Engineer: What surface does this 76-residue minibinder cover on thiamine-phosphate synthase from Sphingobacteriaceae?

The target is: MNLHPSFPYPLYLVISEKDCRGRDFLYVAEQAIRGGVDMIQLREKEITTKELIYKALKLKEITDKYHIPLIINDHAEVAEKISAAGIHVGNRDIAPAVLRRVHAFESKTIGYSIEYLHQLDDENTAVADYLGVSPIFNTKTKTDTVTEWGLNGLAMIRSRTDKPLVAIGNVRLENASAIVKAGADSLAVVSAICGADHPEQAAYAIKNELLK

The starting binder is: PPPRLSDDEQRARLRRVRDRFKREAGDDSDNDEDDATMARMTRSQLEALLAFLAAGGTARGFEQALRLFPSDADDD

Modelled complex:
Amino acid sequence: MNLHPSFPYPLYLVISEKDCRGRDFLYVAEQAIRGGVDMIQLREKEITTKELIYKALKLKEITDKYHIPLIINDHAEVAEKISAAGIHVGNRDIAPAVLRRVHAFESKTIGYSIEYLHQLDDENTAVADYLGVSPIFNTKTKTDTVTEWGLNGLAMIRSRTDKPLVAIGNVRLENASAIVKAGADSLAVVSAICGADHPEQAAYAIKNELLK
Amino acid sequence: PPPRLSDDEQRARLRRVRDRFKREAGDDSDNDEDDATMARMTRSQLEALLAFLAAGGTARGFEQALRLFPSDADDD
Repeated sequence: MNLHPSFPYPLYLVISEKDCRGRDFLYVAEQAIRGGVDMIQLREKEITTKELIYKALKLKEITDKYHIPLIINDHAEVAEKISAAGIHVGNRDIAPAVLRRVHAFESKTIGYSIEYLHQLDDENTAVADYLGVSPIFNTKTKTDTVTEWGLNGLAMIRSRTDKPLVAIGNVRLENASAIVKAGADSLAVVSAICGADHPEQAAYAIKNELLK
Repeated sequence: PPPRLSDDEQRARLRRVRDRFKREAGDDSDNDEDDATMARMTRSQLEALLAFLAAGGTARGFEQALRLFPSDADDD
């Protein structure tokens, strides 16, 4: 896997407290970093701003210690408040083009979820630092997403943009090589690390697969 | 070329959108903070927010922008 020159983060942990199976998510995050995680996103969906700030500050103590960029999902005010490295937003959130006009976000990392091909041509993609491509693999029969990209969809997006591509959706050791071959620059992992008995070893195994 | 809106015309459009979103949400809070924020927004910020709304931007995204833009000019 060749590192993207503007996004050198091949292993991207996405973590919530719920994903950690009752373990301390700060412990899980630190073990994952020790295993080779390059970037972390804190992703909490049903949380108050006050609680998210508290969790984010505690996690930032760890990510700062290891010099790992911390990305906040959706909550732009929290990302600003805690001086996070950046934010990840989708189509139902504040747009990247608007964020880039906020002084606090002029030089922060902005991730942008791609649900439709036409987004590749919009100003939001132009100002984003990376694009999220999700889901790569659905895990169940439930459908609550707009587009399932799969490996073919990822390859099609790759052919249309030079932006860093972060693949997410049931990413694990067994499919990592295929996702890289399809054009991902970074793999966003949730349950395969957060839910692993040994998060450090799980991250290490995936990282070794990406480095091949 | 189409005429460009003045900053005041852009603010007026944003206020109408804010009023519509508040009606749809049943929100009867006063507008003082929103109006103060819009008064301090630069032309570039006004244009970006209006483009977001024209593209189908959500009430959530609009509210986030209003909370993020109120920093004073010397907050940088």

Analyst: It covers a hydrophobic patch formed by target I94, A95, V98 and V102, bordered by acidic D74, E77, E80 and D93 and basic R92 and R101. Binder helices 3 and 4 and their connecting loop make the contacts. Every structure and outcome here is computed, and none is measured.

Engineer: The first candidate has Q10M in helix 1 and F62M in helix 4, where neither original residue steadily touches the target. What happens?

Analyst: It is a predicted gain, and both mutations enter the parent sequence. Neither methionine makes steady contact, but binder A48 reaches target R101 and binder F52 reaches target D93 and I94, while binder Q64 loses its hydrogen bond to target I94. The benefit may be indirect.

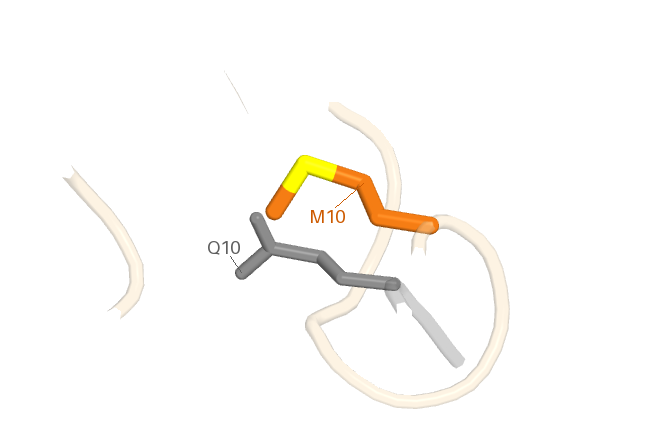
Q10M, with no target residue near enough to draw; close-ups show old side chains gray, new ones orange and target residues blue. Throughout, dashed lines are the polar contacts of just the one model drawn; only those that persist from model to model count as bonds in the text.

Engineer: What about A48I and F52W in helix 3? The alanine touches target V98 and R101, and the phenylalanine covers target D93, I94, A95 and V98.

Analyst: That is a large predicted loss, and the model cannot place the binder reliably. One or both larger side chains may crowd a close fit.

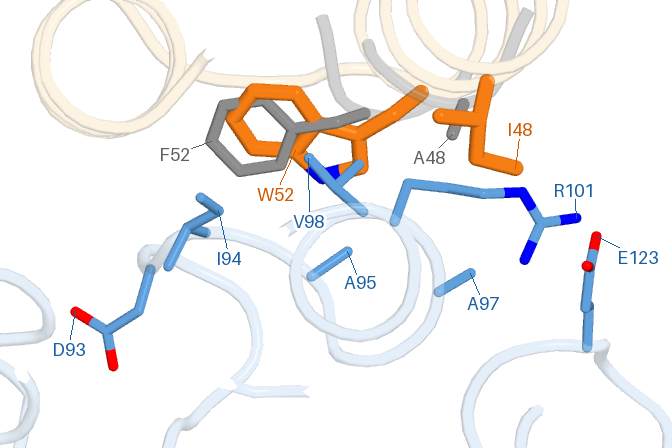
A48I and F52W near target D93, I94, A95, V98 and R101.

Engineer: And L46M in helix 3 with P70K in helix 4, both at positions without lasting target contact?

Analyst: The pair is predicted to be beneficial and is kept. Neither new residue engages the target, but binder D72 now meets target V102, while binder D75 approaches the like-charged target E80. Removing proline might regularize helix 4, though neither mutation is isolated.

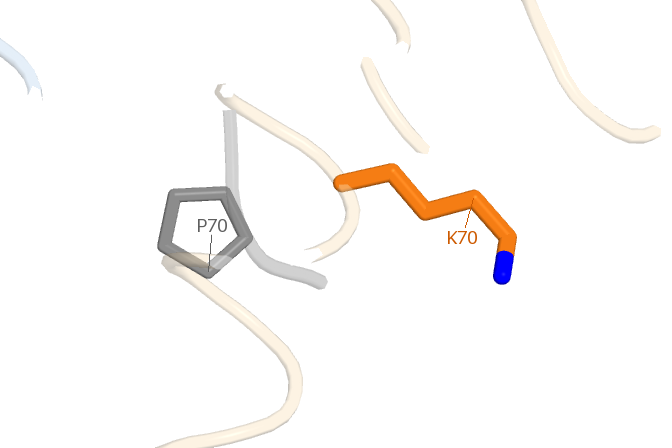
P70K, with the old binder laid onto the new pose and no target residue within drawing range.

Engineer: In helix 4, L66 has no steady partner and S71 grazes target E80. How do L66I and S71D fare?

Analyst: This candidate is inferior by the score. I66 stays out of contact, and D71 puts negative charge beside target E80. Repulsion plausibly outweighs a new hydrogen bond from binder R60 to target H75.

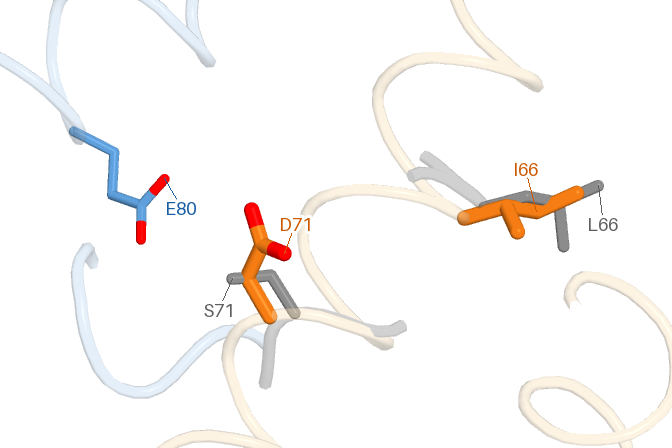
L66I and S71D, shown with target E80.

Engineer: Binder Q45 rests against target R101 and hydrogen-bonds to its backbone. Binder Q64 touches target I94 and bonds to the backbone of target D74. What do Q45L and Q64Y do?

Analyst: They are predicted to be strongly deleterious, and no dependable binding arrangement emerges. Losing the glutamine amides probably removes polar anchors, but the two effects cannot be separated.

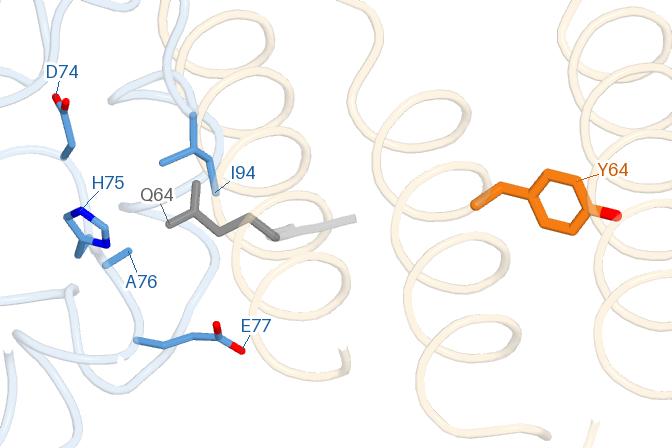
Q64Y laid onto the earlier pose, near target D74, H75, A76, E77 and I94.

Engineer: Suppose Q64K alone replaces that glutamine beside target D74 and I94?

Analyst: The binder is far less likely to bind, by the model. K64 forms a salt bridge with target D74 but lacks the glutamine's contacts, and binder L68 leaves target E77. This site seems to suit an amide that bonds to backbone better than a complementary charge.

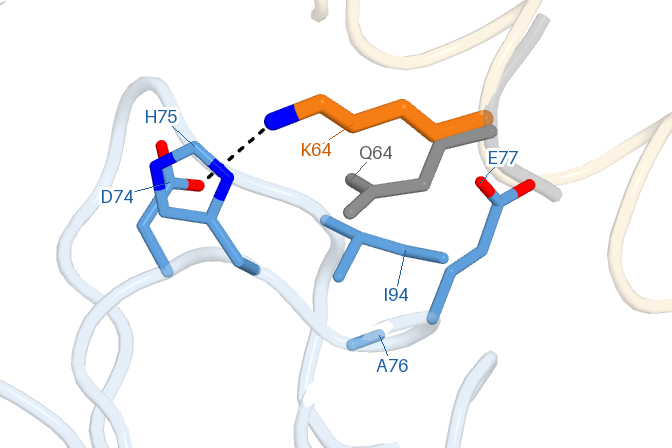
Q64K among target D74, H75, A76, E77 and I94.

Engineer: In helix 3, S44 hydrogen-bonds to target R101, and F52 lies over the hydrophobic patch. What follows from S44Q and F52Q?

Analyst: A predicted loss. Q44 touches target R101 without the hydrogen bond, and binder A48 loses that arginine. Q52 still touches target I94, A95 and V98 and bonds to the D93 and A95 backbones. Those bonds may not repay the loss of the aromatic ring and the serine's bond.

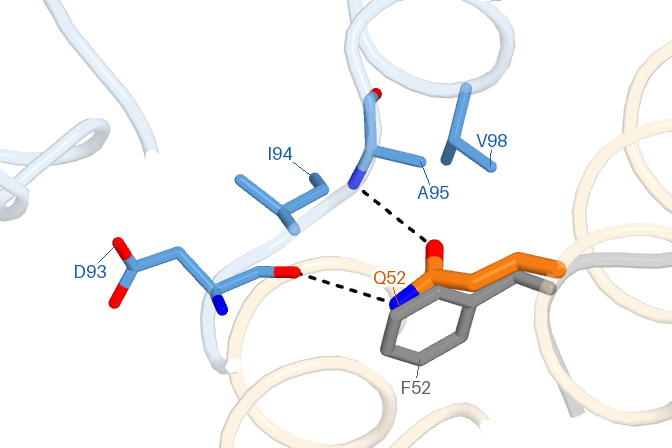
F52Q against target D93, I94, A95 and V98.

Engineer: Binder R67 forms a salt bridge with target E77. Binder D72 touches target V102 and H103, bonding to the latter's backbone. How about R67M with D72V?

Analyst: By the score, that is far inferior. M67 still touches target E77 but cannot pair with its charge, V72 has no steady contact, and binder L68 also leaves E77. The missing polar interactions are the likely cost.

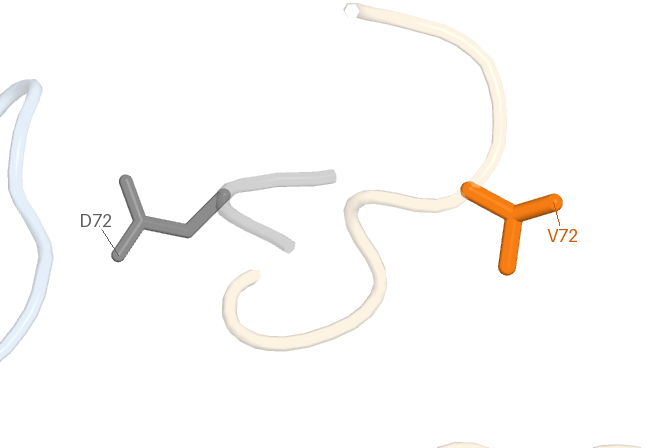
D72V, with the old binder laid onto the new pose and no target residue close enough to show.

Engineer: D7L and K22R change helix 1 residues that have no stable target contact. What is the result?

Analyst: They are predicted to be neutral, so the parent sequence stands. Binder T58 gains contact with target R92, but both new residues remain off the interface, which probably explains the indifference.

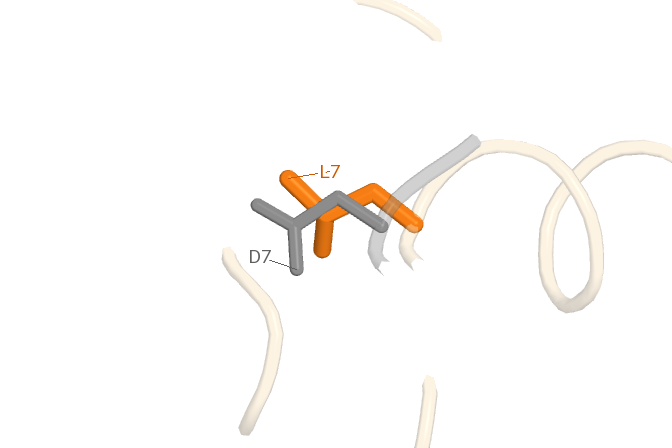
D7L, with no target residue within drawing range.

Engineer: What does S71R do to the serine that brushes target E80?

Analyst: It gives a predicted gain and joins the parent sequence. R71 forms salt bridges with target E77 and E80. Binder F52 and T58 gain contacts with target R92, though F52 leaves target V98, and binder D75 no longer sits near target E80. Charge complementarity would explain both this result and the loss in the candidate carrying S71D.

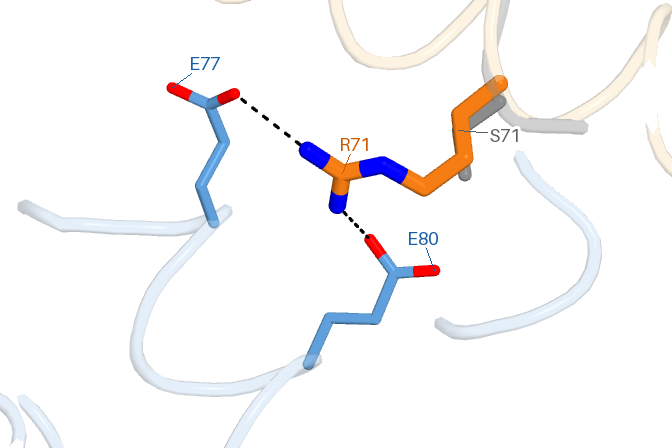
S71R beside target E77 and E80.

Engineer: Binder G56, in the loop, lightly touches target R92. What about G56D?

Analyst: That candidate is less likely to bind, by the model. D56 finds no steady partner, and binder F52 leaves target R92. Backbone hydrogen bonds from binder T58 to target R92 and binder G61 to target D93 disappear. Glycine may permit the loop shape those bonds need.

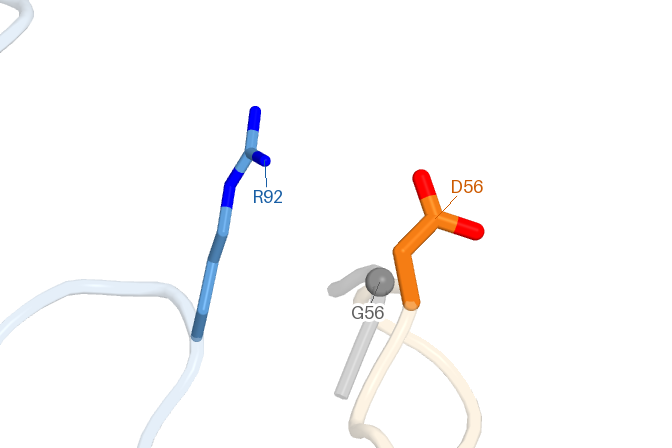
G56D near target R92.

Engineer: Consider S44E and F69N. The serine bonds to target R101, and the phenylalanine, in helix 4, sits against target V98, R101 and V102.

Analyst: The predicted loss is large. E44 touches target R101 without a hydrogen bond or salt bridge, and N69 only skims target V102. Binder A48 leaves target R101, and some contacts with target R92 go. Uncovering the hydrophobic patch is a likely cause, though S44E may contribute.

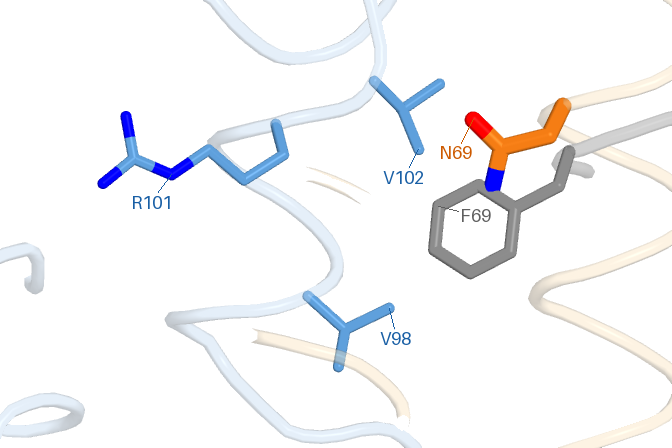
F69N beside target V98, R101 and V102.

Engineer: Binder Q64 now bonds to the backbone of target A76, and binder R71 pairs with target E77 and E80. How do Q64N and R71F compare?

Analyst: They are far inferior by the score, with the binder's placement uncertain. Asparagine may be too short to reach the backbone, and phenylalanine cannot form salt bridges; either could matter.

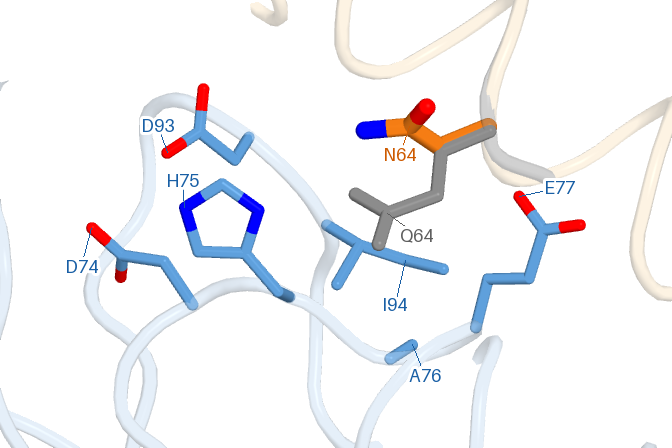
Q64N among target D74, H75, A76, E77, D93 and I94.

Engineer: And G56Y with T58Y? The glycine grazes target R92, while the threonine lies against it and bonds to its backbone.

Analyst: Together they are predicted to be strongly deleterious. No trustworthy complex is available to explain it, but bulky rings might distort the loop.

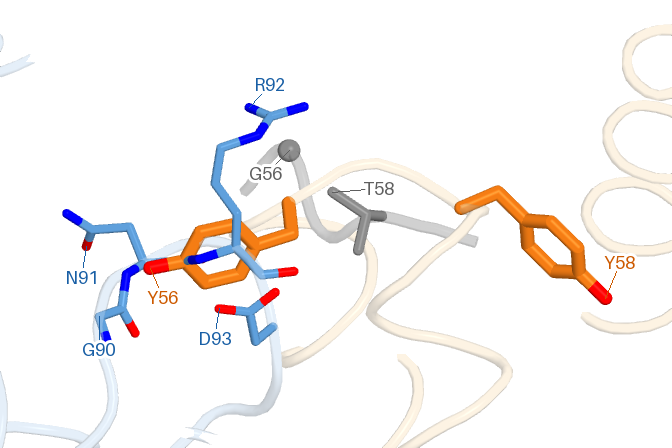
G56Y and T58Y laid onto the earlier pose, near target G90, N91, R92 and D93.

Engineer: L49 in helix 3 just reaches target V98, and binder F69 covers target V98, R101 and V102. What comes of L49Y and F69L?

Analyst: By the model, this candidate is much less likely to bind, and its position is unresolved. Tyrosine may crowd the interface, or leucine, like asparagine, may fail to replace the ring at 69.

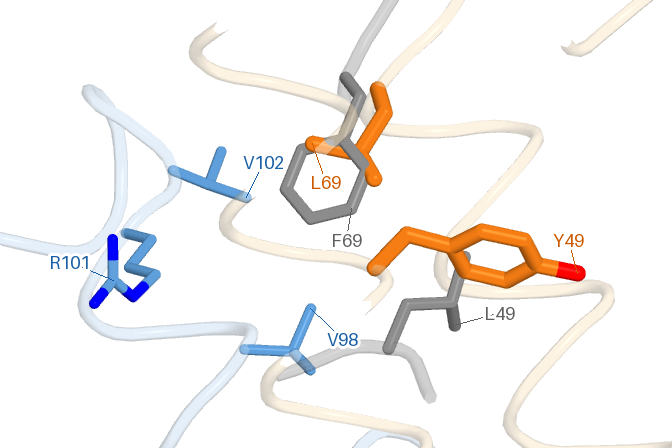
L49Y and F69L near target V98, R101 and V102.

Engineer: Which design is best overall?

Analyst: The one carrying Q10M, L46M, F62M, P70K and S71R. It is far superior to the start by the score, and its interface is confidently predicted.

Its sequence is: PPPRLSDDEMRARLRRVRDRFKREAGDDSDNDEDDATMARMTRSQMEALLAFLAAGGTARGMEQALRLFKRDADDD

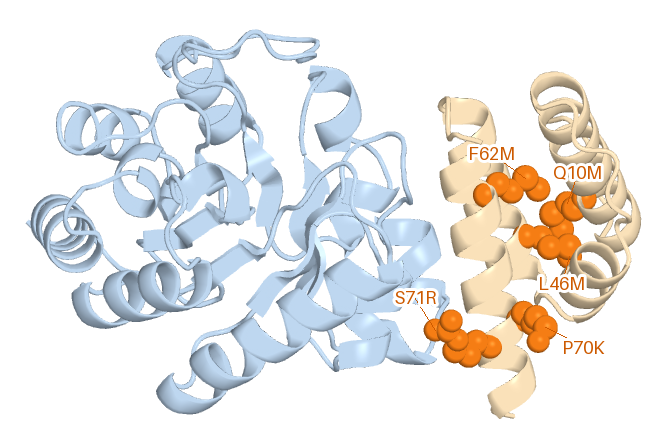
The final complex, with the target pale blue, the binder pale orange and side chains that differ from the start as orange spheres.

Engineer: What does this target want from a binder?

Analyst: The predictions favor phenylalanines at binder 52 and 69 over the hydrophobic patch, with small A48 and hydrophobic L68 alongside. They favor arginines at 67 and 71 facing the target's acidic E77 and E80 edge, and glutamine at 64 reaching target backbone. Binder S44 and Q45 hydrogen-bond to target R101, binder D72 to target H103, and binder T58 and G61 to the backbone of target R92 and D93, apparently helped by glycine at 56.

Single mutations argue against lysine at 64 and aspartate at 56. Paired mutations suggest, less directly, avoiding negative charge at 71, extra bulk in helix 3 or the loop, and replacements that remove the central aromatic rings or the polar anchors around them.